What can a binder do with a tryptophan? One sits in a loop of this target, an OmpR/PhoB-type domain-containing protein from Streptomyces. Beside it are helices rich in arginine and lysine, with a few acids and some small, greasy alanines. The binder is a small helical protein. Every structure and every effect on binding below is a model's estimate, plausible perhaps, but never measured.

Target sequence: MLVARLRALARRAAAVAPPVLAGSDLSLDVAGRVCRRAGARVELTPREFAVLELLARRAGQAVSKTDLLYHAWPDEAVDPNLVEAHVSALRKKVDAAFHRKSLQTVRGIGYRLVDDRERD

Starting binder sequence: HNSYSEKERSNEMMAGELVKVFKKIEEEGMDKEEMKKEFEKFLEKFKDKLGKKYEPVKEIMDEFLASEIEEIDEDFKEELLGVILEQ

This is the structural model for those sequences.
């Protein structure tokens, strides 16, 4: 019990958030609610962070608008268009500001976070 | 339940409605005169909720309408939605 608690504390104290994908310059520290791209901190609203978190957890996979909606607005009956609005705001903050295209629309399905350098 | 939560919900409601406006414009292939009418309806509907965001939102819309760009693009959408969702 004590050893497991000490190991958990050491992990949190020592952690630099791992990249979302191996070799990527995008990272999320979920516990600290910090996003970084190219070493710079990116300021996200709580909803933007929640959307990006699910995309990052499933990086490389298409995530449906419905799954994003339920994750970021879990107990709310809200307009599904909120997912599109927040992905648009995220693209400005984590892609356009850094000349990247890592947030992809997957027509008919939803969205996918990729390492855009690998797609060349 | 606090004022921050109500403001966030109001911003999100407006953002969702703005996305519907963008979809309608694209699906119907609207020209600039038709777009102007949709933008004016949005602005009038949300004038009170927009508050100090009203003028920046209107300015972005007016600049697009006066430009040589005939179709709404991702940069235009991102700029508008960014203002609407700003705390």
């Amino acid at each position: 019990m004590l050893v497991a608690r000490l190991r958990a504390l050491a992990r949190r104290a020592a952690a630099v958030a791992p990249p979302v994908l191996a070799g990527s310059d995008l990272s999320l520290d979920v516990a600290g609610r910090v996003c970084r791209r190219a070493g710079a901190r990116v300021e996200l609203t709580p909803r933007e962070f929640a959307v990006l978190e699910l995309l990052a957890r499933r990086a490389g996979q298409a995530v449906s608008k419905t799954d994003l909606l339920y994750h970021a607005w879990p107990d709310e009956a809200v307009d599904p268009n909120l997912v599109e609005a927040h992905v648009s705001a995220l693209r400005k903050k984590v892609d356009a500001a850094f000349h990247r295209k890592s947030l992809q629309t997957v027509r008919g399905i939803g969205y996918r976070l990729v390492d855009d350098r690998e797609r060349d | 339940h606090n004022s921050y939560s109500e403001k966030e919900r109001s911003n999100e409601m407006m953002a969702g409605e703005l996305v519907k406006v963008f979809k309608k414009i694209e699906e119907e292939g609207m020209d600039k005169e038709e777009m102007k009418k949709e933008f004016e309806k949005f602005l009038e509907k949300f004038k009170d909720k927009l508050g100090k965001k009203y003028e920046p939102v209107k300015e972005i819309m007016d600049e697009f309408l006066a430009s040589e760009i005939e179709e709404i693009d991702e940069d235009f959408k991102e700029e508008l939605l960014g203002v609407i969702l700003e705390q």

The tryptophan is the target's W73. Nearby lie R47, D79, E84 and the helix from A85 to K93. The starting binder is the first baseline, and the model cannot settle on how it docks. Each variant is compared with the baseline of its moment.

## E12K with E78H

Is the variant carrying E12K and E78H predicted to strengthen or weaken binding? E12 lies on the binder's first helix and E78 on its fourth, and neither has a dependable contact yet. Predicted to weaken it. The baseline stays as it was. K12 and H78 have no reliable placement either, so the contacts cannot say why.

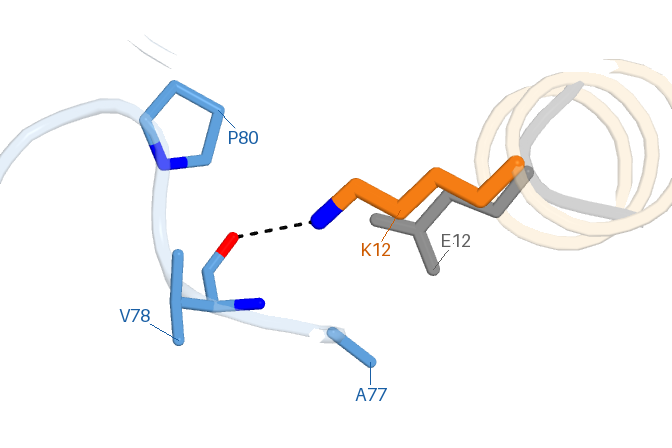
E12K near the target's A77, V78 and P80, with the old side chain gray, the new one orange and the target's residues blue. The close-ups each come from a single predicted structure, whose polar contacts are dashed; only those that persist from model to model count as bonds in the text.

## L81F

Is L81F harmful or helpful? L81 sits on the binder's fourth helix, again without a trustworthy contact. Helpful, apparently, and by a large predicted margin. The docking now looks settled, with F81 resting against the target's A85 and S88. A broad, nonpolar ring probably suits this mostly small-residue surface. F81 joins the baseline.

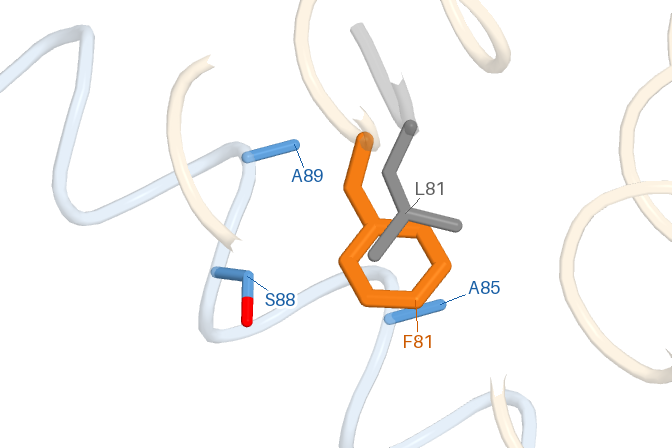
L81F beside the target's A85, S88 and A89.

## E12Y

In which direction does E12Y push binding? In the new baseline, E12 forms a salt bridge with the target's R47, hydrogen-bonds to W73, and lies against W73, L82 and H86. Downward, and steeply, in the prediction. Y12 has no dependable placement. Tyrosine carries no negative charge to answer R47, which is a likely part of the loss. E12 stays.

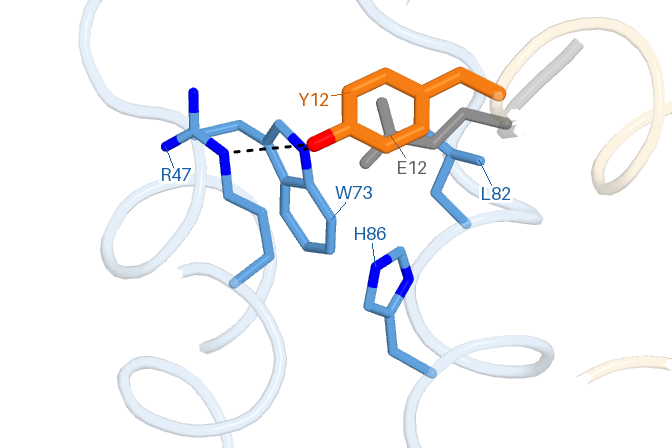
E12Y beside the target's R47, W73, L82 and H86.

## F81H

Were the binder to carry F81H, how would it fare against the baseline? F81 covers the target's A85 and S88. Likely worse, says the model. Yet H81 still covers both and adds a hydrogen bond to S88, while V19 gains A85 and the backbone of E78 gains a hydrogen bond to S88. More contacts, weaker predicted binding: perhaps the more polar ring fits this patch less well. F81 stays.

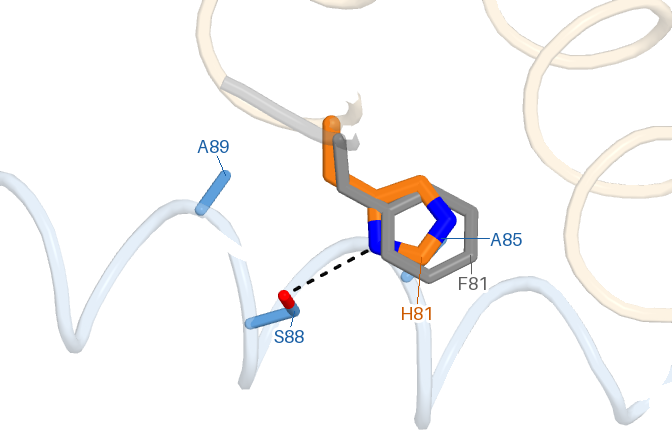
F81H beside the target's A85, S88 and A89.

## E8D, K23L, K77I and F81P

Are these four swaps, taken together, favourable or unfavourable? On the first helix, E8 pairs with the target's R47 and K23 hydrogen-bonds to N81. On the fourth, K77 grazes S88 and F81 covers A85 and S88. Unfavourable, with a large predicted loss. None of the new residues has a reliable contact. Proline tends to disrupt helices, so F81P is a suspect, but the swaps came together and no single one can be blamed. The baseline is unchanged.

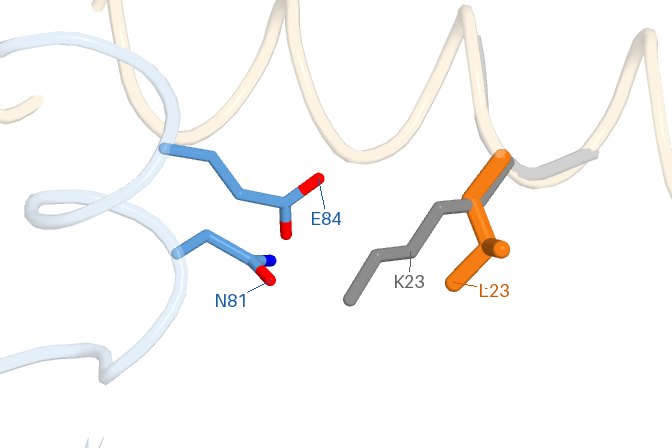
K23L, from the four-swap variant, near the target's N81 and E84.

## K7R with G16V

What is the net effect when the baseline takes on K7R and G16V? Both lie on the first helix. K7 has no steady contact, and G16 only brushes the target's D79, N81 and L82. A net gain in predicted binding. R7 still touches nothing steadily, while V16 settles against D79 and L82. V19 gains A85, though E12 no longer packs against W73. The added nonpolar bulk of valine may help, but the swaps were not separated. Both join the baseline.

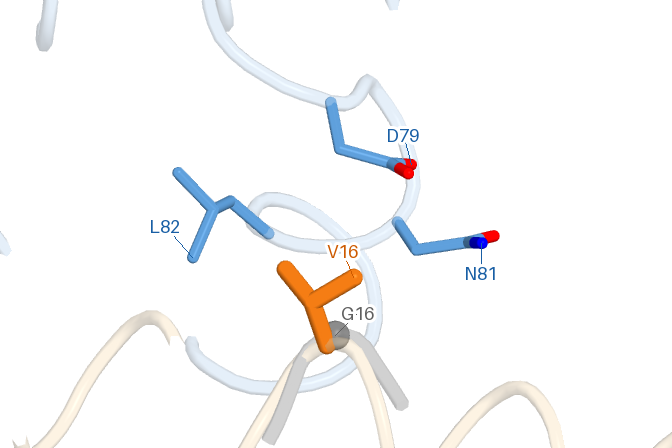
G16V beside the target's D79, N81 and L82.

## K23E with E74L

Is the variant with K23E and E74L predicted to strengthen or weaken binding? The binder's K23 hydrogen-bonds to the target's N81 and pairs with E84; E74, on the fourth helix, pairs with R91. Predicted to weaken it, severely. E23 now sits near E84, like charge facing like, and L74 merely grazes R91. V19 also loses A85. Two charge matches are gone, a likely reason, though their shares are unknown. The baseline keeps K23 and E74.

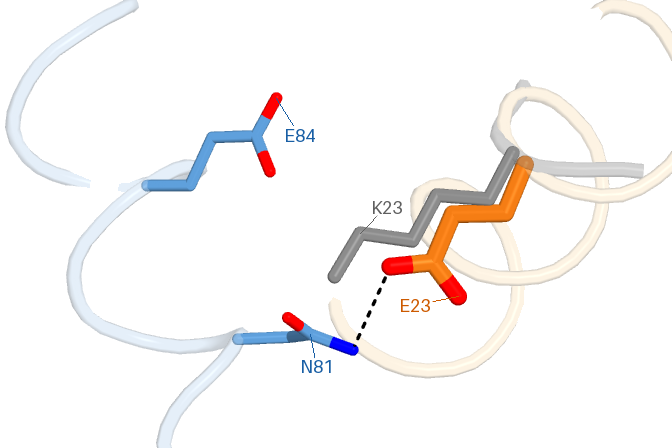
K23E beside the target's N81 and E84.

## F81L

Is F81L harmful or helpful? This returns the starting residue to a site where F81 covers the target's A85 and S88. Harmful, apparently, in the prediction. L81 still covers both; V16 gains N81 and V19 gains E84, but E74 loses its salt bridge with R91. Leucine is greasy but lacks the flat aromatic ring, which may be what this spot rewards. F81 stays.

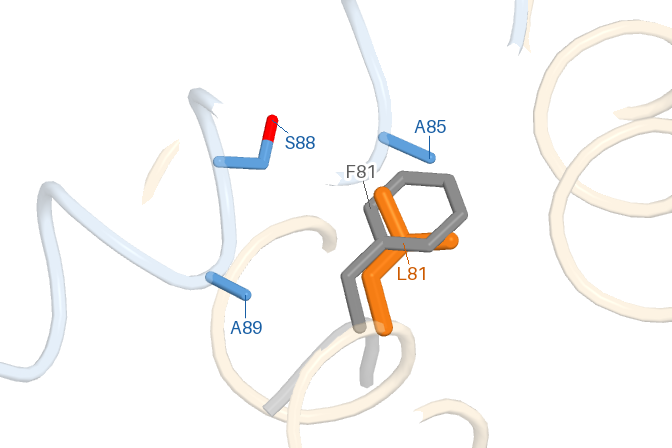
F81L beside the target's A85, S88 and A89.

## E68D, E78S, E79D and G82V

In which direction do these four swaps push binding? E68 is in a loop, touching nothing steadily. The others are on the fourth helix: E78 lies against the target's S88, R91 and K92, E79 grazes K92, and G82 grazes A89. Upward, and by a large predicted step. D68 remains idle. S78 makes a backbone hydrogen bond to S88 and rests on K92, D79 forms a salt bridge with K92, and V82 covers A89, K92 and K93. E74 trades its salt bridge with R91 for packing there and a hydrogen bond to S88. Better charge pairing and added nonpolar surface probably contribute, in unknown proportions. All four join the baseline.

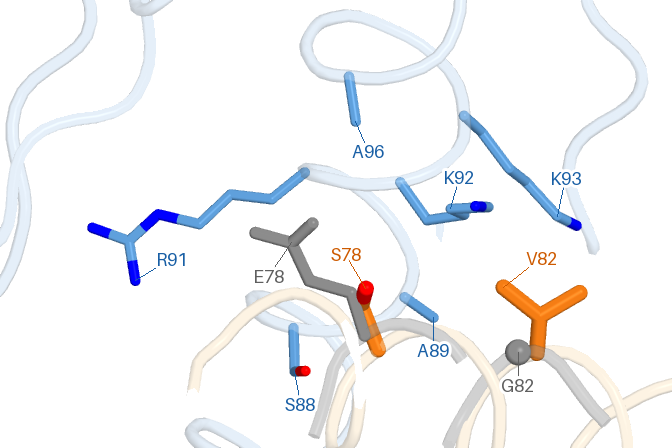
E78S and G82V near the target's S88, A89, R91, K92, K93 and A96.

## V19T, K20Q, F81L and V82W

Were the binder to carry these four swaps, how would it fare against the baseline? On the first helix, V19 rests on the target's N81, E84 and A85, and K20 pairs with D79. On the fourth, F81 covers A85 and S88, and V82 covers A89, K92 and K93. Likely far worse, by the model's estimate. T19 loses A85, Q20 keeps only a hydrogen bond to D79, L81 holds its contacts, and W82 loses A89. S78 gains a hydrogen bond to the backbone of S88, while E74 loses its own to S88. Losing K20's charge may matter, but the blame is shared. The baseline stands.

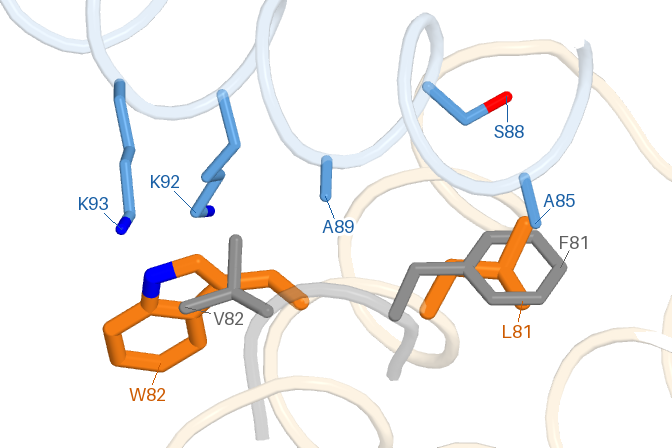
V82W and F81L near the target's A85, S88, A89, K92 and K93.

## V82A with Q87L

Are V82A and Q87L together favourable or unfavourable? V82 covers the target's A89, K92 and K93; Q87, in the loop at the binder's end, rests on T45. Neither; predicted binding looks about the same. A82 keeps A89 and K92 but drops K93, and L87 still rests on T45. E74 regains its salt bridge with R91 and F81 adds A89, which may offset the smaller side chain. The baseline is unchanged.

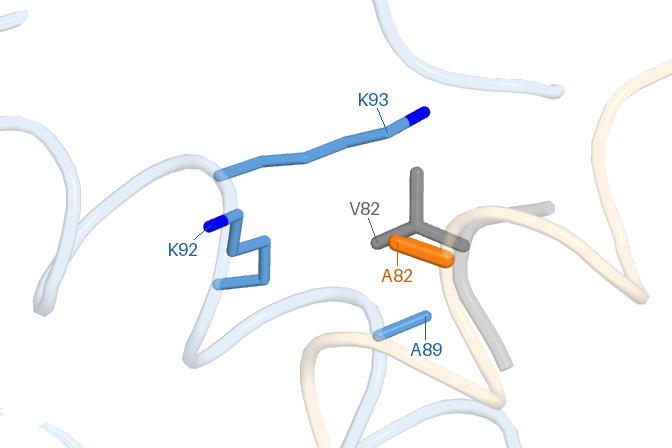
V82A beside the target's A89, K92 and K93.

## S5A with K23H

What is the net effect of S5A and K23H on the baseline? Both are on the first helix. S5 has no steady contact, while K23 hydrogen-bonds to the target's N81 and pairs with E84. No net effect is predicted. A5 stays idle, and H23 keeps a hydrogen bond to E84. That polar link may be enough here. Neither swap is carried forward.

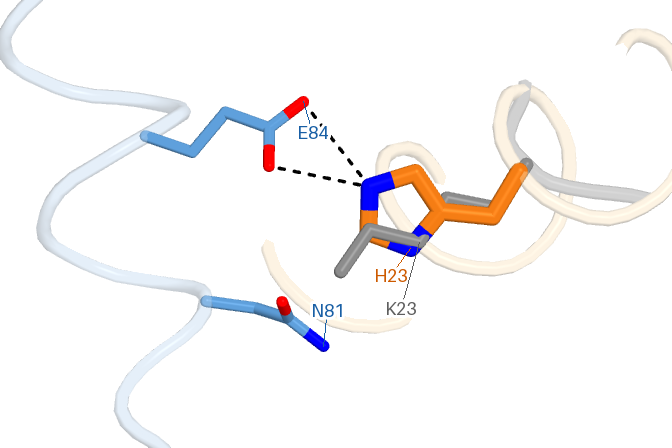
K23H beside the target's N81 and E84.

## E12K with V19I

Is the variant with E12K and V19I predicted to strengthen or weaken binding? E12 pairs with the target's R47, hydrogen-bonds to W73 and rests on L82 and H86; V19 rests on N81, E84 and A85. Predicted to weaken it. K12 turns to a salt bridge with the target's E76 and keeps only L82, while I19 holds all of V19's contacts. K20 loses its bridge to D79, and L85 loses A85. Reversing the charge opposite R47 is a likely cause, though V19I was not tested apart. The baseline stays.

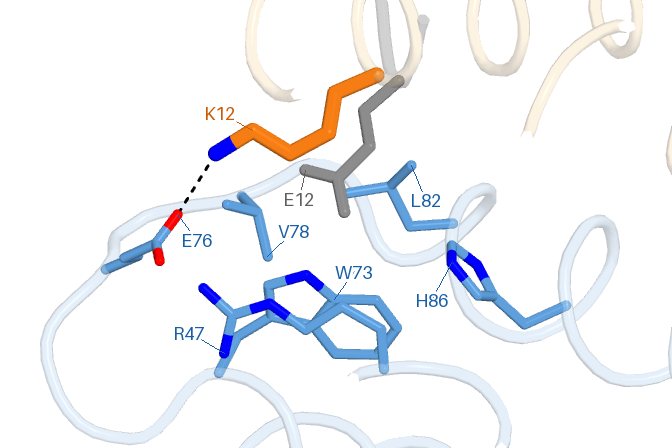
E12K near the target's R47, W73, E76, V78, L82 and H86.

## K77L with Q87G

Are K77L and Q87G harmful or helpful together? K77, on the fourth helix, grazes the target's S88, and Q87 rests on T45. Harmful, apparently, in the prediction. L77 gains a backbone hydrogen bond to S88, but G87 touches nothing steadily. E74 swaps its hydrogen bond to S88 for a salt bridge with R91. Glycine has no side chain to cover T45, a possible reason, but the pair was not split. Neither swap is kept.

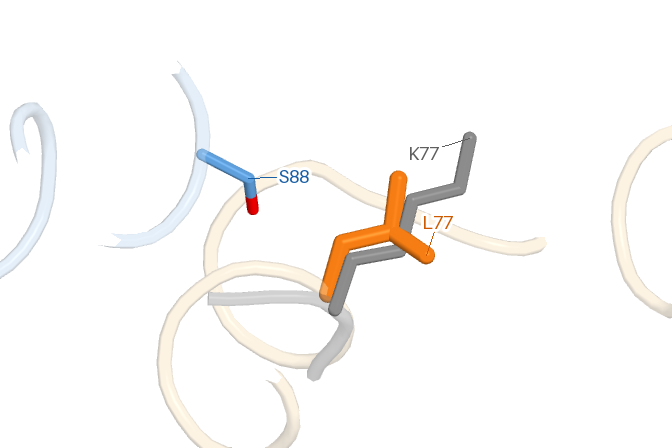
K77L beside the target's S88.

## Y4W with K77N

In which direction do Y4W and K77N push binding? Y4, on the first helix, barely reaches the target's P46, and K77 grazes S88. Nowhere; predicted binding stays put. W4 loses its faint touch and N77 keeps its own. Little was at stake at either position, which probably explains the calm. The baseline is unchanged.

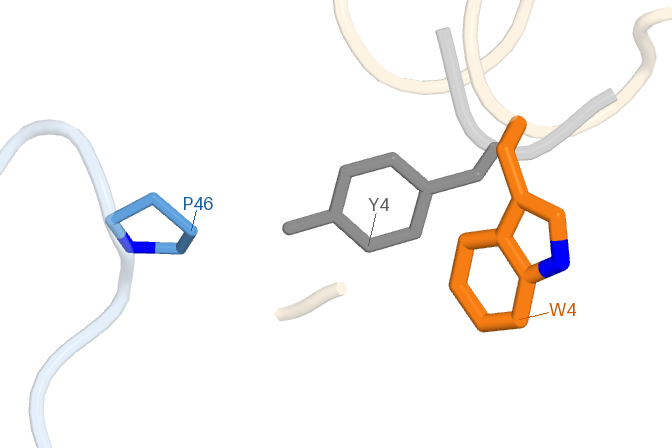
Y4W near the target's P46.

## E12Q, S78D, D79E and F81L

Were the binder to carry these four swaps, how would it fare against the baseline? E12 pairs with the target's R47, bonds to W73 and rests on L82 and H86. S78 bonds to S88 through its backbone and rests on K92, D79 pairs with K92, and F81 covers A85 and S88. Likely far worse, the model suggests. Q12 keeps W73 and L82 but loses R47 and H86. D78 still reaches S88 and K92, E79 only grazes K92, and L81 keeps just A85. E74 loses both S88 and R91. Two missing salt bridges are a plausible shared cause. The baseline stands.

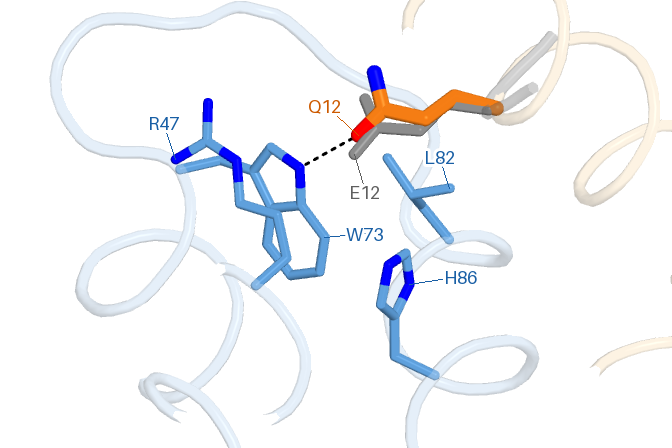
E12Q beside the target's R47, W73, L82 and H86.

## V19L, K20Y, K23H and F81W

Are these four swaps favourable or unfavourable together? V19 rests on the target's N81, E84 and A85; K20 pairs with D79; K23 bonds to N81 and pairs with E84; F81 covers A85 and S88. Unfavourable, with a large predicted loss. L19 keeps only N81, Y20 has a hydrogen bond to D79, and H23 has no steady contact. W81 gains A89 and E12 gains packing on W73, but E74 loses S88 and R91, and S78 loses its backbone bond to S88. The lost lysine charges may weigh more than the larger ring gains. None is adopted.

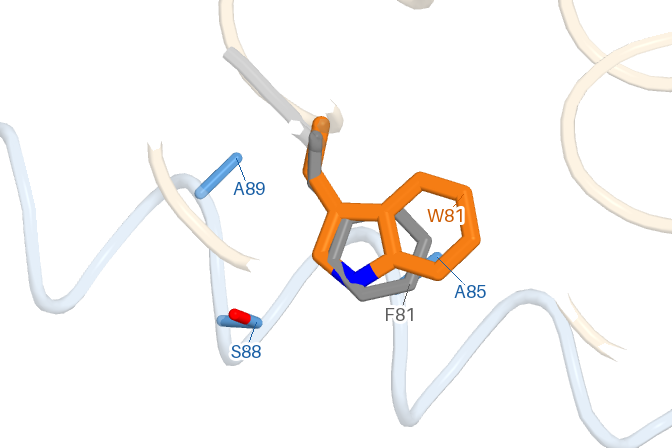
F81W beside the target's A85, S88 and A89.

## D31N with Q87N

What is the net effect of D31N and Q87N on the baseline? Both are in loops; D31 has no steady contact, and Q87 rests on the target's T45. No net effect is predicted. N31 stays idle, and N87 just grazes T45 and P46. A shorter polar side chain seems tolerable at this edge. The baseline keeps D31 and Q87.

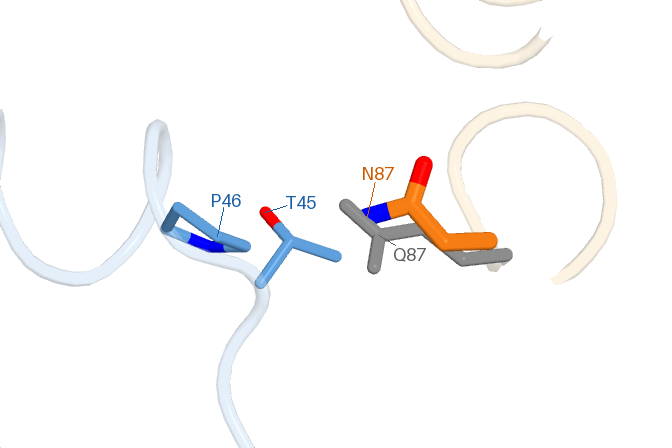
Q87N beside the target's T45 and P46.

## N2L

Is N2L predicted to strengthen or weaken binding? N2 lies in the loop at the binder's start, with no steady contact. Neither; predicted binding stays about the same. L2 finds no steady contact either, so there is little for the swap to change. N2 stays.

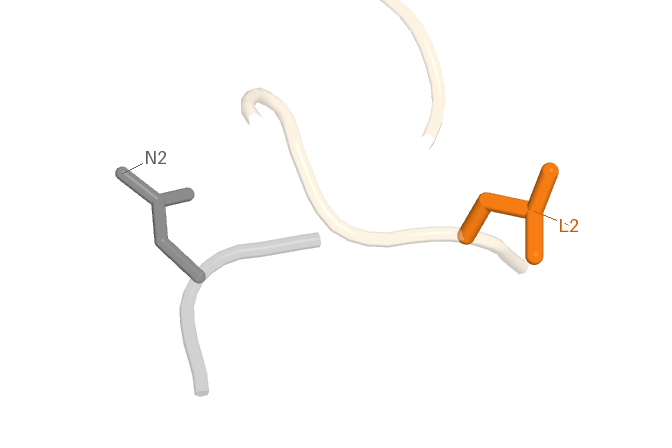
N2L, with no target residue close enough to show.

## What this target wants

The overall best is therefore the baseline built from L81F, then K7R and G16V, then E68D, E78S, E79D and G82V.

Final binder sequence: HNSYSERERSNEMMAVELVKVFKKIEEEGMDKEEMKKEFEKFLEKFKDKLGKKYEPVKEIMDEFLASDIEEIDEDFKSDLFVVILEQ

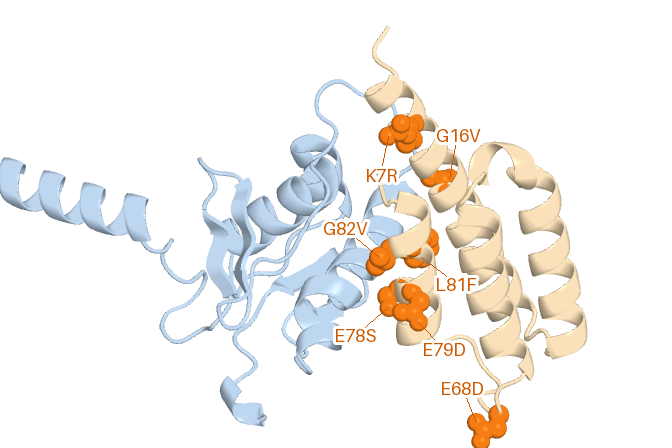
The whole final complex, target pale blue and binder pale orange, with side chains changed from the start as orange spheres.

What do the predictions favor? At position 81, a phenylalanine over the target's A85 and S88: leucine and histidine each do worse alone, while proline and tryptophan fail only in company. At position 12, a glutamate facing R47 and W73: tyrosine alone is costly, and lysine and glutamine appear only in weaker combinations.

Around these, charge should match charge. Lysine at 20 suits D79, and aspartate at 79 suits K92, though neither was isolated. Glutamate at 8 and at 74 suits the arginines R47 and R91, with the same caution. At 23, lysine suits E84; histidine is tolerated in one pairing, but glutamate there is best avoided.

Valines at 16, 19 and 82 offer modest nonpolar cover. Alanine at 82 appears tolerable, while tryptophan there comes only with a heavy joint loss. At 78, serine belongs to the best combination. At 87, leucine or asparagine seems to serve as well as glutamine, but glycine is doubtful. Positions 2, 4, 5 and 31 have little or no contact, and the swaps tried there change little. Above all, avoid trading away the ring at 81 or the negative charge at 12.